# Engineering an antibody Fv against a lipoyl-binding domain

The starting design is an antibody Fv that sits on a lipoyl-binding domain-containing protein from an Actinomycetes bacterium, meeting a largely acidic surface through CDR-H2, CDR-H3 and CDR-L3. All structures and binding outcomes here come from computation rather than experiment.

Target sequence: MIEVFVPEMENEGQDVYIVDWFKEVGDSISEGDPLLEVMTDKANIEIPSPVTGTLTARNFEIDDRVTPGAALAAIEPA

Starting design: VH: EVQLVESGGGLVKPGGSLRLSCAASGFTFSSYHMHWVRQAPGKGLEWVSSITSSGRRAYYADSVKGRFTISRDNSGNSLFLQMNSLRVEDTAVYYCARENYVKTESKLIQYIYNWGQGTLVTVSS VL: QSVLTQTPSASGTPGQRVTISCSGSRSNFGGDSLYWFQQFPGAAPQLLIYRGDERPSGVPARFSGSKSDTSASLAISGLRSEDEAHYYCAAKERRSRRHVFGGGTKVTVL

Computed backbone of the complex, before any changes:
């Protein structure tokens, strides 16, 4: 199981909110494919999957504020 | 000041097609989710479609799925609605609208705030 | 079908208080998602209240909102002839990412 996080450059004490999910739990995803979009204080950014595998958990709903340091998602590597 | 200007409305026969455009100015267009909302003559407001700020995801009312396609050109500050297989019940004023947001301690709160003047689509034989 | 239910009309004389109700389900409409529009004949809607009870800049204090888990009210105190319009409640459905509208209430000033 591999967890997905907000990139550290974008997570410097900023408020982060889920804007959209591009995959549903159970979907296959390839490394580098966009997994979700978040809003930071500076910009909306897309967060890619770090591995090829299956999305097993989405830890926040659309519009939720992300808890600082929390994992956004979990992926089971193929 | 935020301005949204719709165009492309007109008279079309059932089964026909129209493409609506919305020109945006006065804000960073690429930072906002955008919507089409329609209002049949003498009736209430009906949400039709939305598109995310990046244009990657689009959402549709059940009544228009498979017939309408929303799109955007962020470099040209433009929102579009391609309407195919038009029906008499699609007759309405179509509004381009911008979604605003408020950040709270727990979530984003989103609401439609800015509206264009609307463009009339009439579907009639 | 509309998820939000409004009565179709309300009326009052100048100076009176008029209250408009909006009801819906608790599932995706709770919290701060509710907002209200005013629409004059021939014009686009204009935001009147958001987050259930907050007024944008420029909206008179005689407009006020309140809400509970499944319902909301818009009150117009000190009713004026220029308040004659249609009023819509609206909400964002959290799970579907749709905005839904009530059927609207026509306010008539007698």
């Amino acid at each position: 199981m591999i967890e997905v996080f907000v990139p550290e450059m974008e997570n410097e004490g900023q408020d982060v909110y889920i804007v959209d999910w591009f995959k549903e739990v159970g979907d296959s995803i390839s490394e580098g494919d966009p997994l979700l979009e978040v809003m930071t204080d500076k910009a909306n950014i897309e967060i890619p999957s770090p591995v090829t595998g299956t999305l097993t958990a989405r830890n926040f709903e659309i519009d939720d504020r992300v808890t600082p340091g929390a994992a956004l998602a979990a992926i089971e590597p193929a | 000041e935020v301005q949204l200007v719709e165009s492309g409305g007109g008279l079309v026969k059932p089964g026909g097609s129209l493409r609506l455009s919305c020109a945006a100015s006065g804000f960073t267009f690429s930072s906002y989710h955008m919507h089409w909302v329609r209002q049949a003559p003498g009736k209430g407001l009906e949400w039709v479609s939305s598109i995310t700020s990046s244009g990657r995801r689009a959402y549709y009312a059940d009544s228009v799925k498979g017939r309408f396609t929303i799109s955007r050109d962020n470099s040209g500050n433009s929102l579009f609605l391609q309407m195919n297989s038009l029906r008499v019940e699609d007759t309405a004023v179509y509004y381009c609208a911008r979604e605003n947001y408020v950040k709270t301690e727990s979530k984003l709160i989103q609401y439609i705030y800015n509206w264009g003047q609307g463009t009339l689509v009439t579907v009639s034989s | 079908q509309s998820v939000l239910t409004q009565t179709p009309s309300a009326s009052g004389t100048p100076g009176q208080r008029v209250t408009i109700s909006c009801s819906g389900s608790r599932s995706n409409f709770g919290g701060d998602s509710l907002y209200w529009f005013q629409q004059f004949p021939g014009a686009a809607p204009q935001l009147l209240i958001y987050r259930g009870d907050e007024r944008p800049s420029g909206v008179p204090a005689r407009f006020s909102g309140s809400k509970s888990d499944t319902s909301a009210s818009l009150a117009i105190s000190g009713l004026r002839s220029e308040d004659e319009a249609h009023y819509y409640c609206a909400a964002k459905e959290r799970r579907s990412r749709r905005h839904v509208f009530g059927g609207g209430t026509k306010v008539t000033v007698l």

Numbering is sequential along each chain. Binder residues are marked VH or VL, and unmarked residues belong to the target.

In CDR-H2, VH Arg56 pairs with Glu46 and VH Tyr59 hydrogen-bonds to Asp20. CDR-H3 covers Met39 with VH Tyr101, VH Lys103 and VH Leu108, while its backbone bonds to Tyr17, Asp63 and Arg65. From CDR-L3, VL Arg97 forms a salt bridge with Asp63.

## Trial 1: VH p.Ser53Thr + p.Ser54Ala + p.Arg56Thr

VH Ser53 hydrogen-bonds to Asn44, VH Ser54 grazes Glu37 and Glu46, and VH Arg56 lies against Phe22, Pro34 and Glu46. The variant is predicted to bind more tightly than the starting design and becomes the running best.

VH Thr53 rests on Asn44, VH Ala54 makes no lasting contact, and VH Thr56 replaces the Glu46 salt bridge with a hydrogen bond. VH His33 also gains a bond to Glu37. The loop may seat better, but no single swap can be credited.

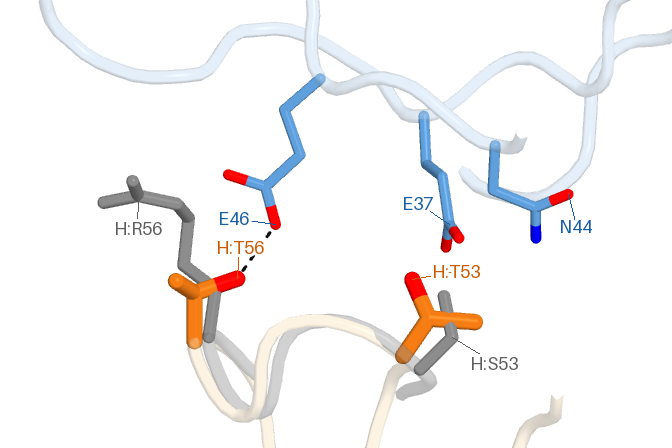
VH p.Ser53Thr + p.Arg56Thr, with old side chains (gray) overlaid on the new (orange) beside target Glu37, Asn44 and Glu46 (blue). Only one of the repeated predictions is pictured each time, with dashes for its possible hydrogen bonds; some don't hold up in repeat predictions, and the text doesn't count them.

## Trial 2: VH p.Tyr59Phe + p.Ser106Gly + p.Leu108Ile + VL p.Arg94Gln

VH Tyr59 bonds to Asp20, VH Ser106 pairs backbones with Arg65, VH Leu108 contacts Tyr17, Met39 and Asp63, and VL Arg94 bridges to Asp63. The prediction marks this variant as strongly affinity-lowering.

VH Gly106 and VH Ile108 preserve their contacts, but VH Phe59 lacks the hydroxyl for Asp20, and Asp63 loses salt bridges from VL positions 94 and 97. These polar losses plausibly explain the drop.

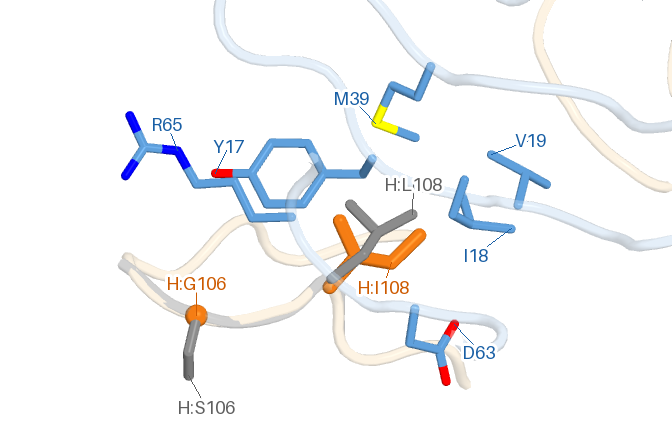
VH p.Ser106Gly + p.Leu108Ile near target Tyr17, Met39, Asp63 and Arg65.

## Trial 3: VH p.Gln110Arg

In the running best, VH Gln110 only brushes Val19 and Asp63. The swap is a predicted improvement and is carried forward.

Arginine lies against Val19, bonds to its backbone and forms a salt bridge with Asp63. Its reach and charge apparently suit this acidic site, even though VL Arg97 gives up its bonds to the same residues.

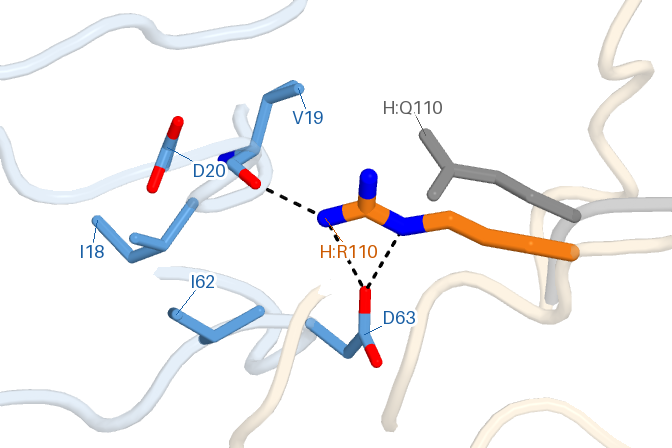
VH p.Gln110Arg beside target Val19 and Asp63.

## Trial 4: VH p.Arg57Ile + p.Tyr101Ser + p.Leu108Val

VH Arg57 touches Phe22 and bonds to its backbone, while VH Tyr101 and VH Leu108 both contact Met39. This variant is expected to bind less tightly than the running best.

VH Ile57 loses the hydrogen bond and VH Val108 no longer reaches Met39, though VH Ser101 still does. Thinner cover over the hydrophobic methionine may contribute.

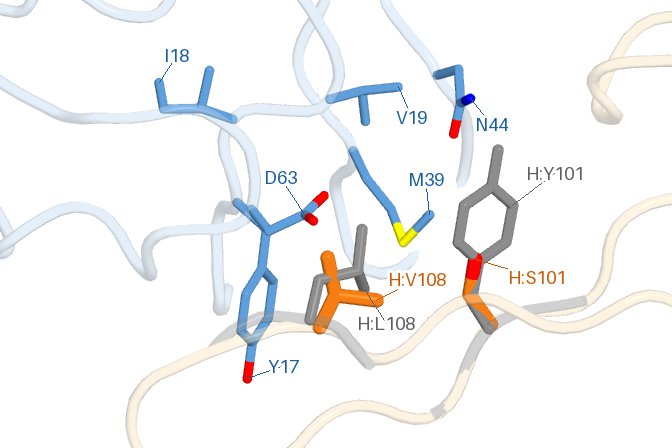
VH p.Tyr101Ser + p.Leu108Val near target Tyr17, Met39 and Asp63.

## Trial 5: VH p.Tyr101Trp

VH Tyr101 rests against Met39. The swap is modelled as affinity-preserving, and tyrosine stays.

Tryptophan makes the same contact, so its larger ring seems to find nothing more to grip.

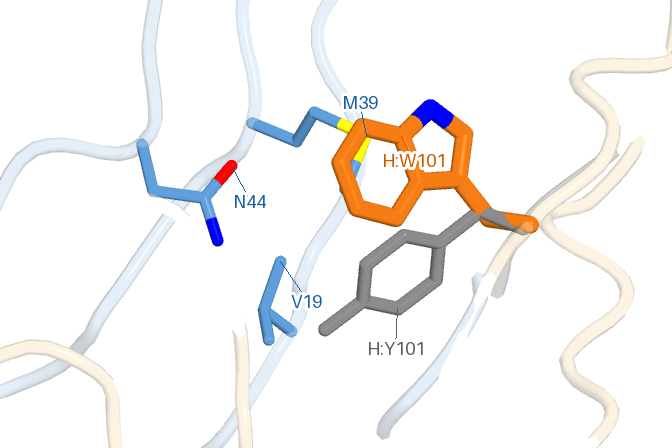
VH p.Tyr101Trp with target Val19, Met39 and Asn44.

## Trial 6: VL p.Arg95His

VL Arg95 lies along Glu61 and forms a salt bridge with it. The prediction is essentially no change from the running best, which is retained.

Histidine keeps the packing without the bridge, suggesting that this charge pair adds little.

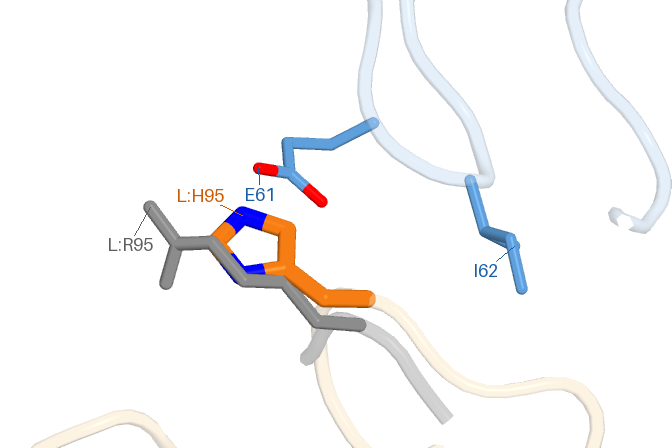
VL p.Arg95His beside target Glu61 and Ile62.

## Trial 7: VH p.Thr53Ile + p.Ala54Ile + p.Arg57Lys + p.Leu108Met

VH Thr53 bonds to Glu37, VH Ala54 skims Glu46, VH Arg57 bonds to the Phe22 backbone, and VH Leu108 spans Tyr17, Met39 and Asp63. Binding is predicted to be weaker than for the running best.

Both isoleucines find packing and VH Met108 keeps leucine's partners, but VH Lys57 drops the backbone bond. Glu37 loses hydrogen bonds from VH positions 33 and 53, and offering a carboxylate hydrocarbon in place of donors is probably costly.

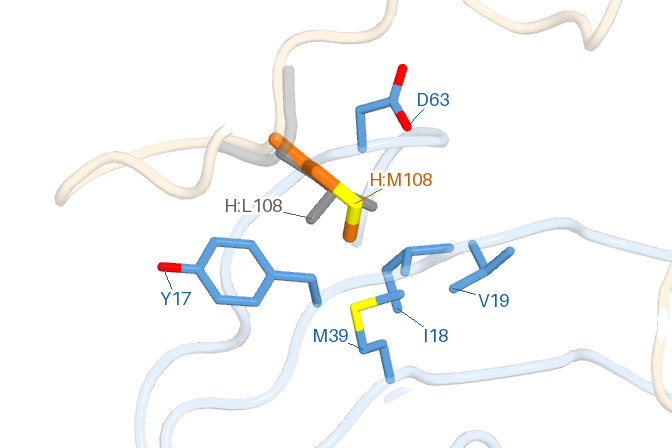
VH p.Leu108Met among target Tyr17, Met39 and Asp63.

## Trial 8: VH p.Tyr59Trp + p.Lys103Asn + VL p.Arg97Tyr

VH Tyr59 and VL Arg97 both engage Asp20. VH Lys103 crosses Tyr17 and Met39 to reach Asp41 and the Thr40 backbone. The combination is computed to be affinity-lowering.

VH Trp59 touches Asp20 without a hydrogen bond, VH Asn103 retains only Tyr17, and VL Tyr97 has no stable partner. Losing salt bridges to both aspartates is a likely cause.

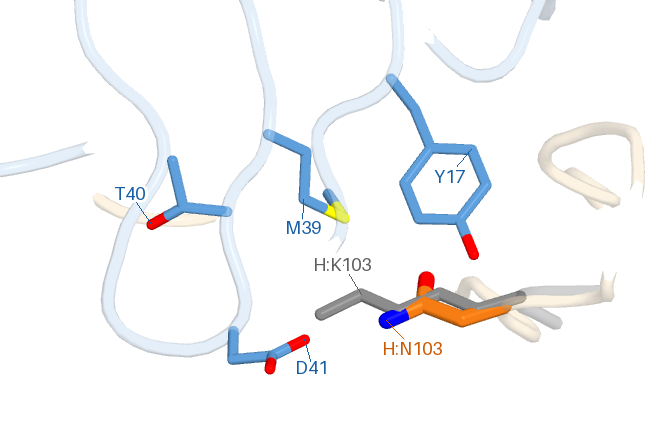
VH p.Lys103Asn with target Tyr17, Met39, Thr40 and Asp41.

## Trial 9: VH p.Glu105Val

VH Glu105 bonds to Arg65 through its own backbone. Predicted binding is about level with the running best, so glutamate stays.

Valine preserves the bond, as expected for a contact made by the main chain.

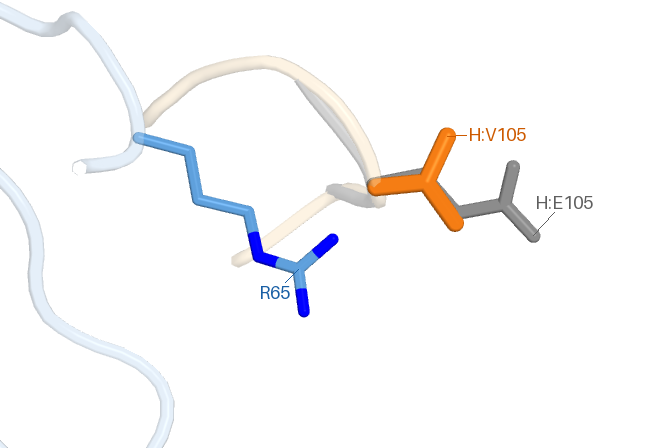
VH p.Glu105Val beside target Arg65.

## Trial 10: VH p.His33Tyr + p.Arg57Gly + p.Ser106Glu + VL p.Arg97Gln

VH His33 contacts Val19 and Glu37, VH Arg57 sits on Phe22 near Lys23, VH Ser106 pairs backbones with Arg65, and VL Arg97 bridges to Asp20. The variant is expected to bind more tightly and becomes the running best.

VH Tyr33 and VH Glu106 keep the earlier contacts, while VL Gln97 hydrogen-bonds to Asp20 and the Val19 backbone. VH Gly57 gives up most contact but removes a positive charge near Lys23. Relief of that repulsion may help, although no swap is tested alone.

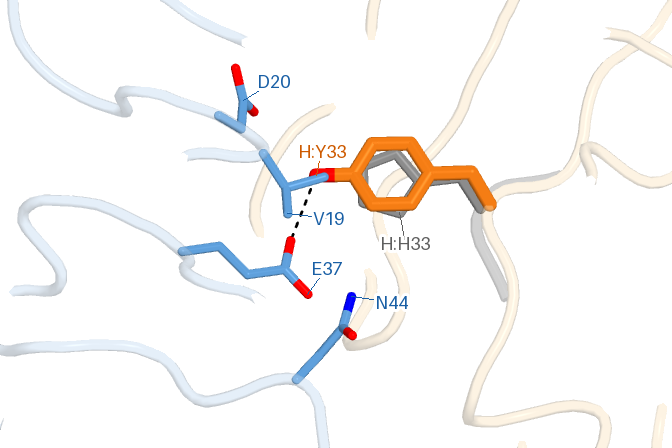
VH p.His33Tyr near target Val19, Asp20 and Glu37.

## Trial 11: VH p.Leu108Trp

VH Leu108 fits against Tyr17, Met39 and Asp63. The swap is predicted to be sharply affinity-lowering.

Tryptophan adds contact with Val19 and bonds to Asp63 and the Ile18 backbone. However, VH Tyr33 loses Glu37 and VH Lys103 loses its Thr40 bond. The bulky ring seems to gain contacts at the expense of the surrounding fit.

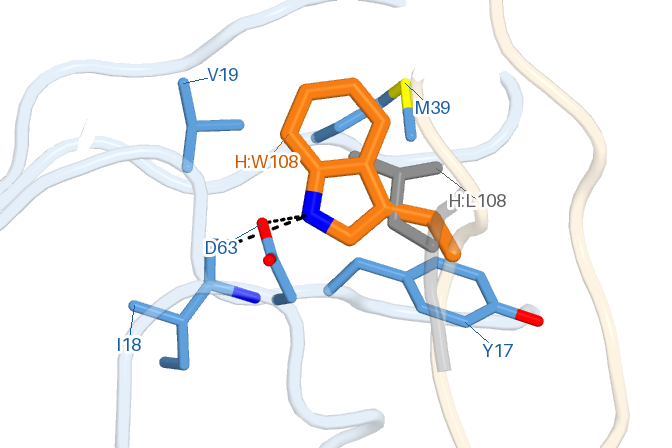
VH p.Leu108Trp among target Tyr17, Ile18, Val19, Met39 and Asp63.

## Trial 12: VH p.Tyr33Asn + p.Tyr59Glu + p.Leu108Trp

VH Tyr33 bonds to Glu37, VH Tyr59 bonds to Asp20, and VH Leu108 covers Tyr17 and Met39. The computed result is a large regression from the running best.

Tryptophan repeats its extra contacts, VH Asn33 loses Glu37, and VH Glu59 brings negative charge next to Asp20. Repulsion may compound the crowding.

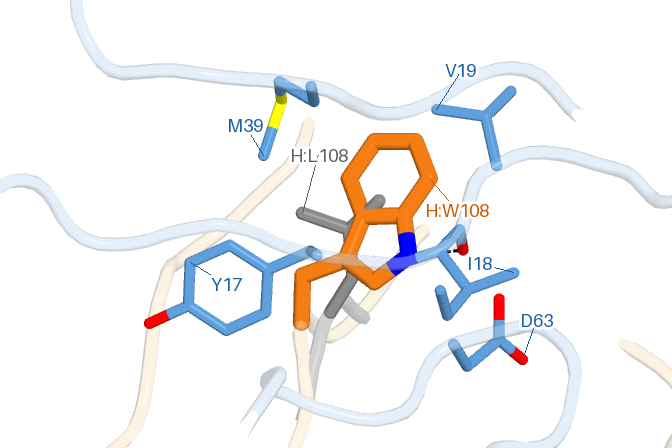
VH p.Leu108Trp in this combination, with target Tyr17, Met39 and Asp63.

## Trial 13: VH p.Thr52His

VH Thr52 makes only glancing contact with Asp20, Phe22 and Glu37. The variant is modelled to bind less tightly than the running best.

Histidine settles against Phe22 and Glu37, but packing is lost between VH Tyr33 and Glu37 and between VH Thr53 and Asn44. The ring probably displaces its neighbours.

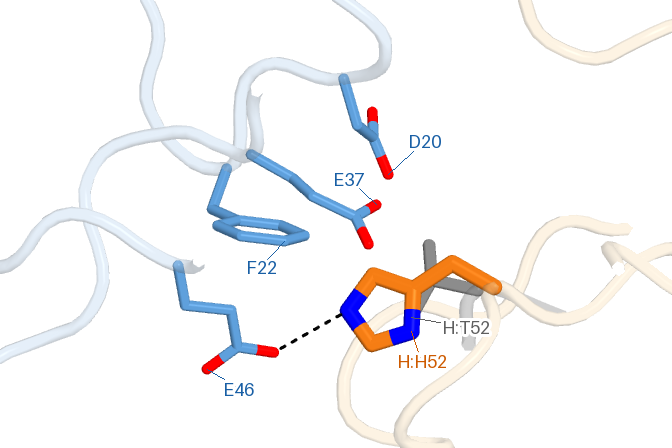
VH p.Thr52His near target Asp20, Phe22 and Glu37.

## Trial 14: VH p.Glu106Asp

VH Glu106 shares a backbone hydrogen bond with Arg65. The prediction classes the swap as affinity-preserving, and glutamate remains.

The bond persists, as it does with serine and glycine, so the side chain appears to matter little.

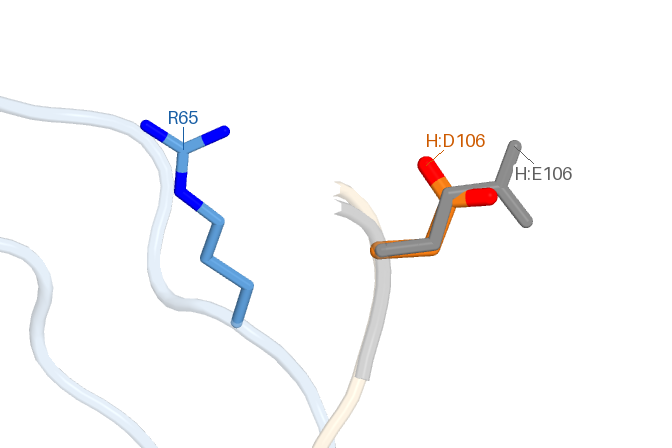
VH p.Glu106Asp beside target Arg65.

## Trial 15: VH p.Gly57Asp + p.Leu108Gln + VL p.Arg95Thr

VH Gly57 scarcely meets Asp20 and Phe22, VH Leu108 contacts Tyr17, Met39 and Asp63, and VL Arg95 leans on Glu61. The variant is a steep predicted regression from the running best.

VH Asp57 places like charge near Asp20, VH Gln108 gains hydrogen bonds but leaves Met39, and VL Thr95 hardly reaches Glu61. VH Lys103 also loses Met39. Repulsion and lost hydrophobic packing may both contribute.

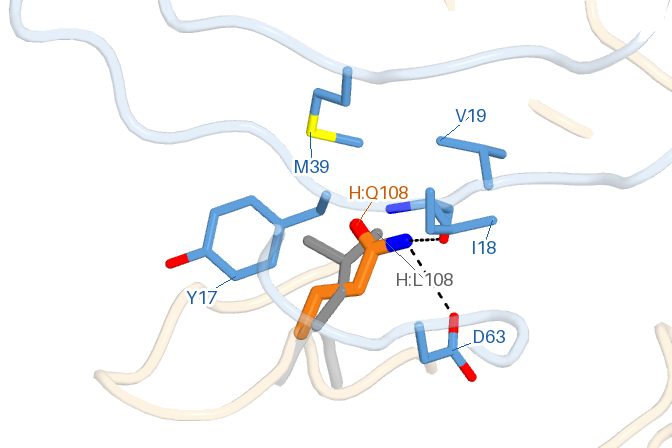
VH p.Leu108Gln among target Tyr17, Ile18, Met39 and Asp63.

## The final design

The overall best comes from trial 10 and is predicted to bind far better than the start, with a confidently modelled interface. It carries VH p.His33Tyr + p.Ser53Thr + p.Ser54Ala + p.Arg56Thr + p.Arg57Gly + p.Ser106Glu + p.Gln110Arg + VL p.Arg97Gln.

Final sequence: VH: EVQLVESGGGLVKPGGSLRLSCAASGFTFSSYYMHWVRQAPGKGLEWVSSITTAGTGAYYADSVKGRFTISRDNSGNSLFLQMNSLRVEDTAVYYCARENYVKTEEKLIRYIYNWGQGTLVTVSS VL: QSVLTQTPSASGTPGQRVTISCSGSRSNFGGDSLYWFQQFPGAAPQLLIYRGDERPSGVPARFSGSKSDTSASLAISGLRSEDEAHYYCAAKERRSQRHVFGGGTKVTVL

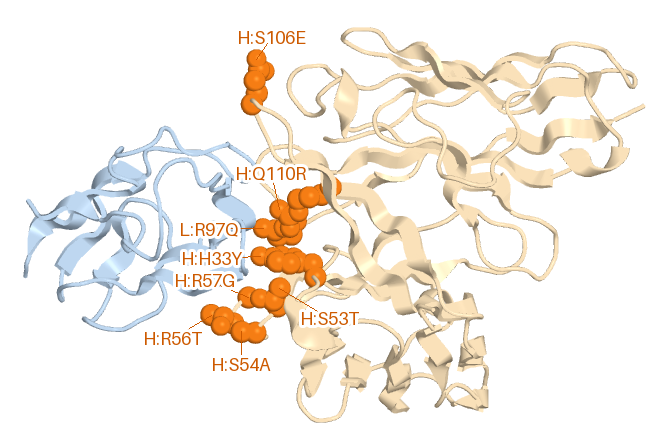
The final complex, with the target pale blue, the binder pale orange and changed side chains as orange spheres.

## What this target wants

The predictions favor hydrogen-bond donors and well-placed positive charges facing the target's acids. VH Tyr33 and VH Thr53 serve Glu37, VH Thr56 serves Glu46, and VH Tyr59 and VL Gln97 serve Asp20. VH Lys103 pairs with Asp41, while VH Arg110, the only gain traced to a single swap, pairs with Asp63.

Over Tyr17 and Met39, they favor leucine at VH 108. Every variant replacing it fares worse, though only tryptophan is tested alone. Either tyrosine or tryptophan suits VH 101, and VH 105 and 106, which work through their backbones, tolerate the single swaps tried.

They disfavor extra bulk at VH 52 and 108, and combinations that put acids near Asp20 or strip polar partners from Asp20 and Glu37. A new contact is best judged together with the contacts it displaces.